Designing a minibinder against a metal-dependent phosphohydrolase

Target sequence: MPILDSWVAAWGTLAPGADPAAVHSEGQSLISRYAEPHRRYHTLAHVTEMITAFETLTGNQLAQDRAIGVLVAWFHDAIYDPRATDNEARSADVARDVCRGLGLAARHTDVVVELIEATAAHDLPSAGVAASVHDADLWILSAPAERFDDYCAQVRQEYAHVEAPAYRAGRSLILRSFLDREQIYATPLARREWTCAARSNVDRELARLAR

Starting binder: MSEEDEDEDEEDEELEELIYELAERLMEKMRKRGIKGSFKTLMKLVKIIWDIVNEIYKKMREEEKQ

A model of the two together, with the target as the first chain:
């Protein structure tokens, strides 16, 4: 299945001795999670966009580091409930269990878990795979305007249970927090190539939310 | 638009501004205490703040009408 190619390749790099049937079965389980009916933005499309962005940022990095980031992308929203506050921690727990069960070395498992938990972080990562994962997860801010506007509508739908004034307040605060950073992105490529589009998109959404 | 509709629109704007300020102050206090917050955490807190403030505001309006 082409959709699982990145998943299978990452396991081939990081744990070549893993049982291929078990790797495939865990990938199918993740696909099922990303197909849950309450998801609008946090679907397999997001995982695919994040992996594409991550690979763009890491073209010159070591194969193991690139494979770790691909696993992080697959796992980081494995648990997604907009009414919960521990989605990232629970997703990290899923990753820990799957990685241990498939025989990933403990040092790599720890990095995957740590990076998933960091997707909830309020701080900008300094360097390395963490910076590339952070920026890839936020590539959507820099997407073409139509895709960015769709993303905003998708998130609104996921938070349909939140009344419009409360949604506008919370969404505005988060979007402003990205603009208030000295740098939206951590990696040199994203800073150079994505910043202007991200600023334009976020400013446009903030203006819409204030109306 | 009736006067009642205009008053409700103004009240909705006042409530939204209050919610925004409360959420912003809460985020600042969490940051100062080292409490990490995700977007999902913030949205849950904002929903709770909205429910509380709206309930209080409606009760105050009922008392004014008595």
């Amino acid at each position: 299945m082409p959709i699982l190619d990145s998943w299978v390749a990452a396991w081939g790099t990081l744990a070549p001795g893993a049982d291929p049937a078990a790797v495939h079965s865990e990938g199918q389980s993740l696909i099922s999670r990303y197909a849950e009916p309450h998801r609008r933005y946090h679907t397999l499309a997001h995982v695919t966009e994040m992996i594409t962005a991550f690979e763009t940022l890491t073209g010159n990095q070591l194969a193991q580091d690139r494979a770790i980031g691909v696993l992080v992308a697959w796992f980081h929203d494995a648990i997604y409930d907009p009414r919960a506050t521990d989605n990232e921690a629970r997703s990290a727990d899923v990753a820990r269990d799957v990685c241990r069960g498939l025989g990933l070395a403990a040092r790599h498992t720890d990095v995957v878990v740590e990076l998933i938990e960091a997707t909830a972080a309020h701080d900008l990562p300094s360097a390395g795979v963490a910076a590339s994962v952070h920026d890839a997860d936020l590539w959507i801010l820099s997407a073409p305007a139509e895709r960015f506007d769709d993303y905003c509508a998708q998130v609104r739908q996921e938070y349909a249970h939140v009344e419009a004034p409360a949604y506008r307040a919370g969404r505005s605060l988060i979007l402003r927090s990205f603009l208030d950073r000295e740098q939206i992105y951590a990696t040199p490529l994203a800073r150079r190539e994505w910043t202007c589009a991200a600023r334009s998109n976020v400013d446009r959404e903030l203006a819409r939310l204030a109306r | 638009m009736s006067e009642e509709d205009e008053d409700e629109d103004e009240e909705d704007e006042e409530l939204e501004e209050l919610i925004y300020e409360l959420a912003e102050r809460l985020m600042e206090k969490m940051r100062k205490r080292g409490i990490k917050g995700s977007f999902k955490t913030l949205m849950k807190l904002v929903k709770i703040i909205w429910d509380i403030v709206n309930e209080i505001y409606k009760k105050m309006r009922e008392e004014e009408k008595q």

Every structure and outcome here comes from prediction, and no binding has been measured.

1. What happens with Y20F and F39L? Binder Y20 lies against the target's A169 and L173 and hydrogen-bonds to R176, while binder F39 touches target V155, Y159, R171 and I174. The pair is predicted to impair binding. No reliable pose emerges, so we cannot tell whether losing the hydroxyl, the ring or both matters.

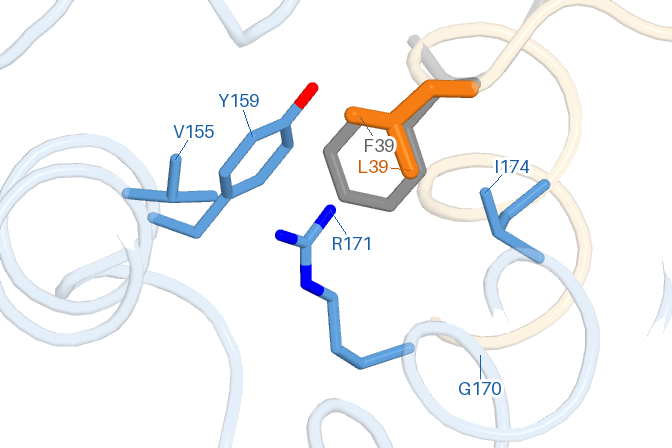
F39L near target V155, Y159, R171 and I174, with the old side chain gray, the new one orange and target residues blue. Dashes in these pictures mark polar contacts in a single prediction; a bond that most other predictions lack is treated as absent in the text.

2. Can the binder's second helix take F39E and M43W? F39 occupies that largely hydrophobic patch, and M43 meets target Y159, Y167 and G170. The modelled interaction gets much weaker. The placement is uncertain, but burying a charge and forcing in a large ring could each be costly.

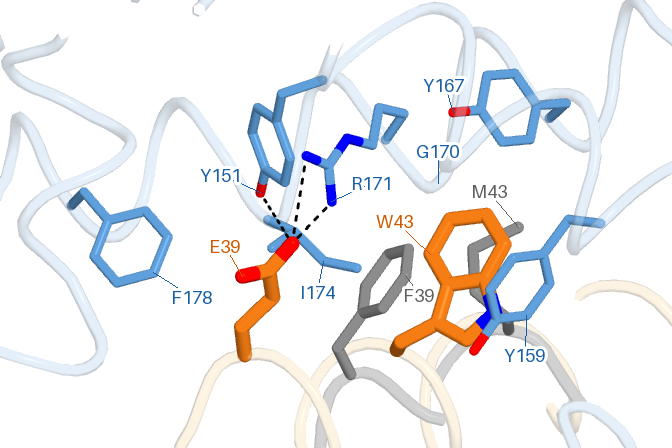
M43W and F39E near target Y159, Y167, R171 and I174.

3. What if F39L comes with K40S? Beside F39's patch, binder K40 touches target Y80 and N87 and forms a salt bridge with E88. These changes are expected to hurt. Serine cannot make that bridge, though without a dependable pose the cause stays open.

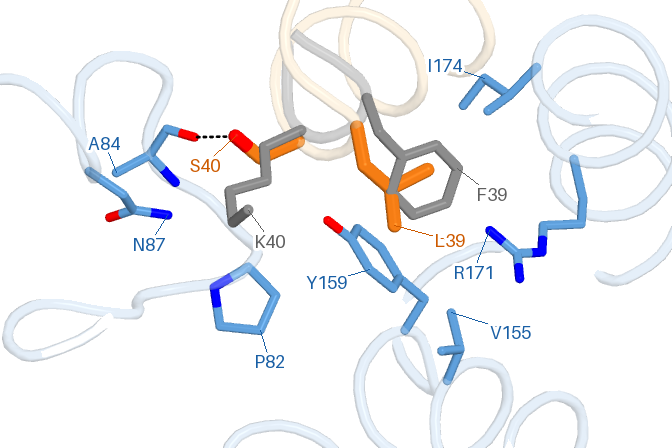
K40S and F39L near target N87, V155, Y159 and I174.

4. How do K44Q and V46N fare? Binder K44 rests on target T85, and binder V46 on target A166 and G170. The combination is predicted to be harmful. It yields no trustworthy pose; perhaps a polar amide suits that small, nonpolar surface poorly.

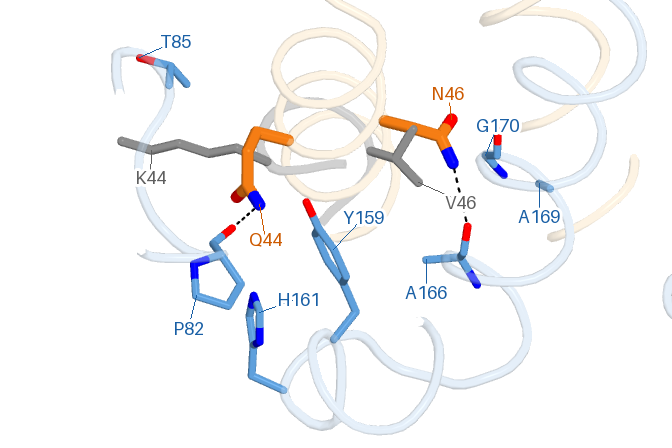
K44Q and V46N near target T85, A166 and G170.

5. What do E16M and Y20L do in the binder's first helix? E16 touches target P165 and pairs with R168, while Y20 covers target A169, L173 and R176. Predicted binding is impaired, and the binder has no well-defined position. Both polar links to the target's arginines become impossible, which may contribute.

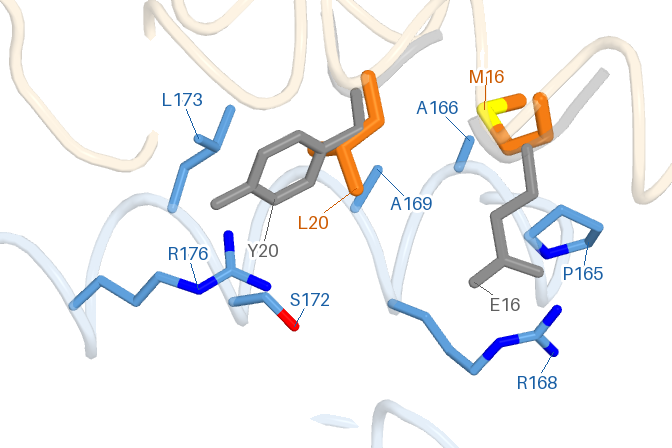
Y20L and E16M near target P165, R168, L173 and R176.

6. What about E16W with K47Y? Each old residue makes a salt bridge, binder E16 with target R168 and binder K47 with target E163. The swap is predicted to be damaging. No convincing pose results, plausibly because neutral rings cannot replace those charge pairs.

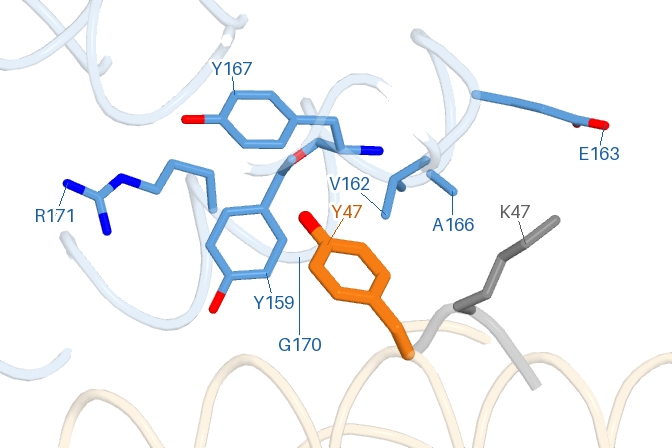
K47Y near target V162, E163 and A166.

7. And if K47Y is paired with K36L? Binder K36 sits in the loop without a lasting target contact, whereas K47 has its bridge to target E163. Again the modelled interaction gets weaker, with no reliable pose. The shared K47Y makes that bridge a suspect, though it is never removed alone.

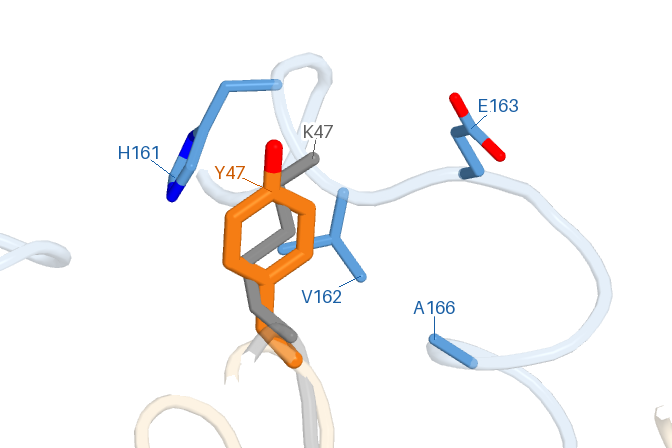
K47Y near target H161, V162 and E163.

8. What comes of Y20F with N54K? Binder Y20 donates or accepts a hydrogen bond at target R176, and binder N54 has no regular partner. This step is predicted to improve binding and becomes the running best. F20 covers target A169, S172, L173 and R176, so the hydroxyl seems dispensable. Binder K47 gains a hydrogen bond to the target's H161 backbone, while binder T41 and L42 leave target T85 and I174, respectively. K54 makes no consistent contact, and neither change can claim the gain alone.

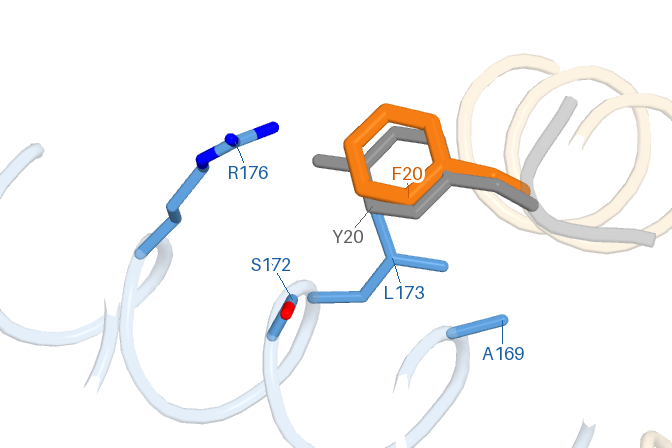
Y20F near target A169, S172, L173 and R176.

9. How does the running best respond to L42I and D51E? Binder L42 touches target G170 and L173, and binder D51 lies near the like-charged target E163. The pair is expected to hurt. I42 keeps the same partners, E51 avoids E163, and binder K54 now bridges to it. However, binder D12, I19 and K44 lose target P165, A169 and T85, respectively, which may outweigh the better charge arrangement.

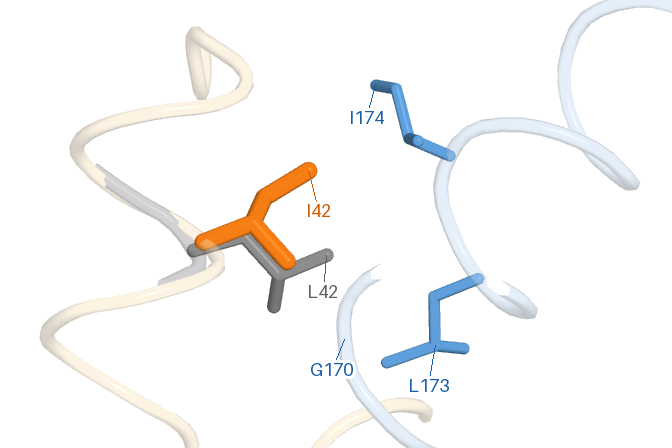
L42I near target G170, L173 and I174.

10. What follows from E16L and A23G? Binder E16 meets target P165 and R168, and binder A23 only grazes target L173. They are predicted to be very harmful. No pose is dependable, but leucine cannot form E16's salt bridge, and glycine tends to loosen a helix.

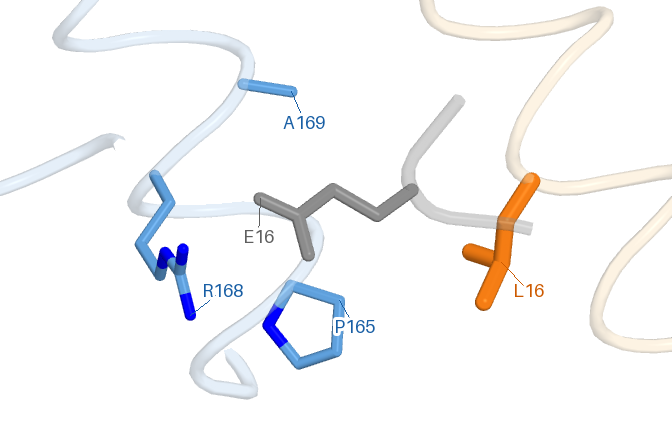
E16L near target P165, R168 and A169.

11. Where do F20I, A23F and M27L lead? Binder F20 spans target A169 to R176, while binder A23 and M27 just brush target L173. The modelled interaction gets weaker. I20 merely skims target P165, F23 finds no partner, and L27 settles on L173. The binder's loop and second helix gain contacts, but its D12, E16 and I19 lose theirs with target P165, R168 and A169, suggesting a displaced first helix.

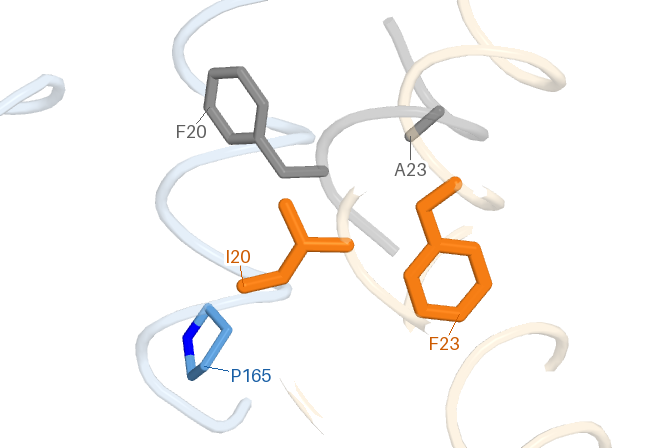
F20I and A23F with target P165, the old binder overlaid on the new pose.

12. What of S38T and K40P, where the binder's loop meets its second helix? S38 lightly touches target A120, and K40 contacts target Y80, N87 and E88. The changes are predicted to be advantageous and enter the running best. T38 sits more fully on A120, and P40 keeps only Y80, while binder K44 leaves target T85. Threonine's extra methyl and proline's rigidity near the helix start may together outweigh the lost salt bridge.

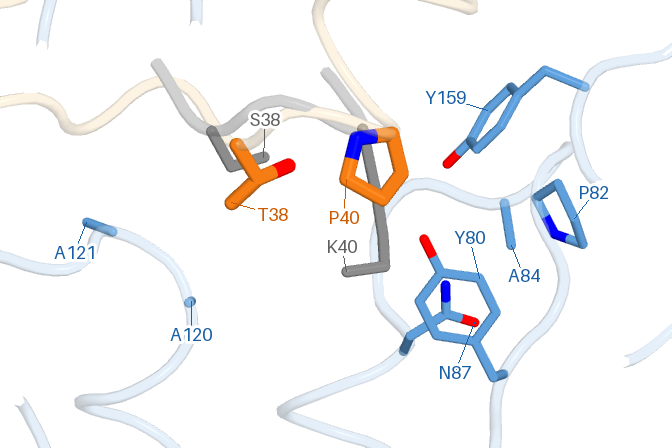
K40P and S38T near target Y80, N87 and A120.

13. What effect have I19W and K44Y? Binder I19 rests on target A169, and binder K44 scarcely reaches target R83 and T85. They are predicted to impair binding. W19 touches A169 and hydrogen-bonds to the target's P165 backbone, Y44 meets T85, and binder M30 and R31 gain target L173 and D180. Yet binder F20 loses A169 and L173, and binder E16 stops packing on target R168. The bulky tryptophan may push the first helix aside.

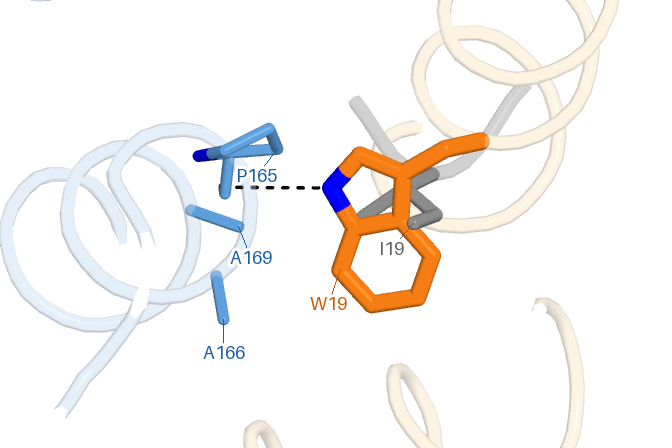
I19W near target P165, A166 and A169, the old binder overlaid on the new pose.

14. How about F20I with K36E? Binder F20 covers target A169, S172, L173 and R176, and binder K36 now touches target A121 and bridges to D123. The modelled interaction becomes far weaker. I20 hardly reaches A169, and E36 touches target H122 but faces D123's like charge. Binder E16's packing on target R168 and binder K47's bond to target H161 also go. Lost ring coverage and repulsion probably both count.

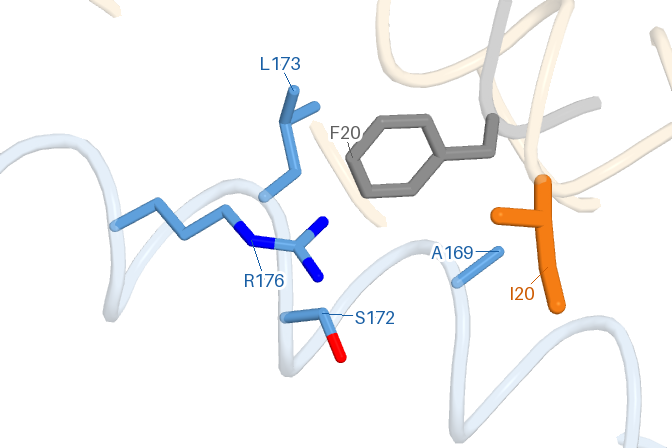
F20I near target A169, S172, L173 and R176.

15. What do M43L and K47R bring? Binder M43 touches target Y159, V162, Y167 and G170, while binder K47 engages target H161, V162 and E163. These substitutions are expected to hurt badly, and no credible pose remains. Both preserve chemical character, so the exact shape of one or both side chains may matter.

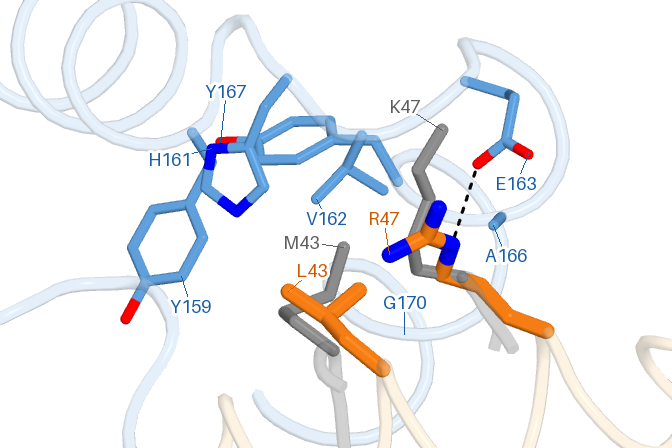
M43L and K47R near target Y159, H161, E163 and Y167.

16. What results from T41L and L42F? In the running best, binder T41 touches target T85, and binder L42 meets target G170, L173 and I174. The step is predicted to be damaging. L41 stays on T85, but F42 retains only I174, suggesting that a stiff ring fits this spot poorly.

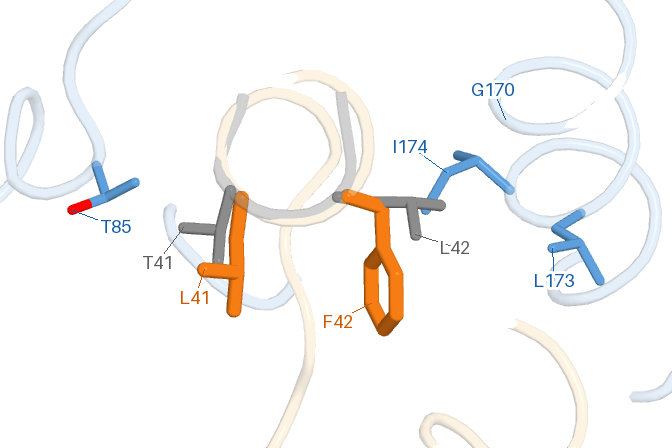
T41L and L42F near target T85, G170, L173 and I174.

17. What happens with G37V, F39L and L42M? Binder G37 has no stable contact, F39 touches target V155, Y159, R171 and I174, and L42 touches target G170, L173 and I174. The trio is predicted to be helpful and becomes the running best. V37 grazes I174, L39 keeps Y159 and I174, M42 retains all of leucine's partners, and binder M43 gains R171. Since F39L also appears in the less favorable steps 1 and 3, its value probably depends on its neighbors, which may repack around it here.

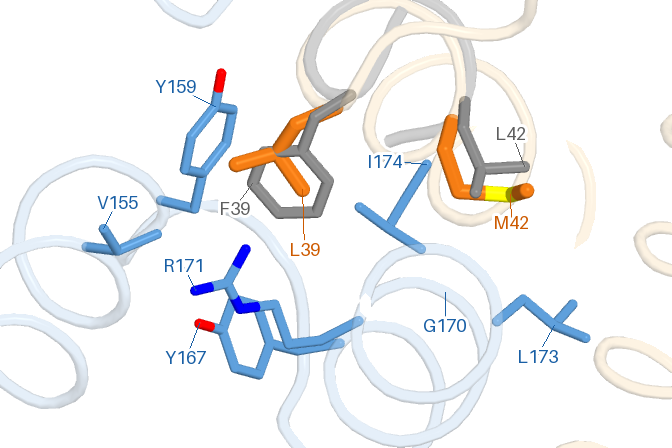
F39L and L42M near target Y159, G170, L173 and I174.

The best design overall carries Y20F, G37V, S38T, F39L, K40P, L42M and N54K, from steps 8, 12 and 17. It has a confidently modelled interface and is predicted to bind far better than the start.

Final binder: MSEEDEDEDEEDEELEELIFELAERLMEKMRKRGIKVTLPTMMKLVKIIWDIVKEIYKKMREEEKQ

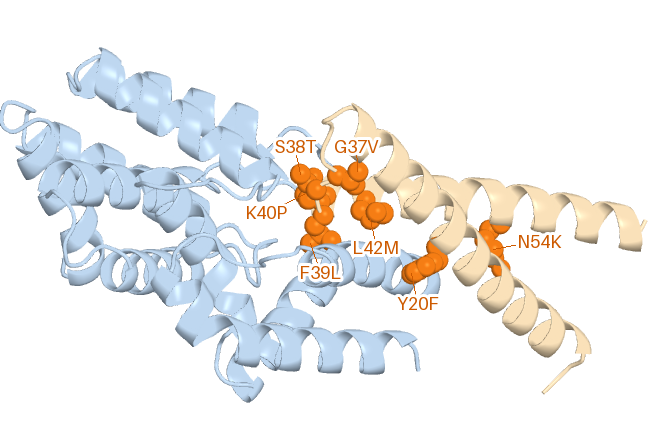
The final complex, with the target pale blue, the binder pale orange and side chains that differ from the start as orange spheres.

What, then, does this target want? The predictions favor hydrophobic cover over its Y159 and the helix running from P165 to R176. On the binder, that means leucine or phenylalanine at 39, depending on context, flexible methionines at 42 and 43, and V46 and W50 over target A166. In the first helix, they favor I19 on target A169 and an aromatic ring at 20 across target L173 and R176.

Around this core, the predictions favor complementary charges: binder E16 with target R168, binder K47 with target E163, and a positive binder K36 beside target D123. Binder T38 and P40 suit target A120 and Y80 as a pair.

They disfavor designs with acids at binder positions 36 or 39, aliphatic residues at 20, bulky rings at 19, 42 or 43, or replacements for E16 and K47. Because the changes always come in groups, each of these preferences is an inference.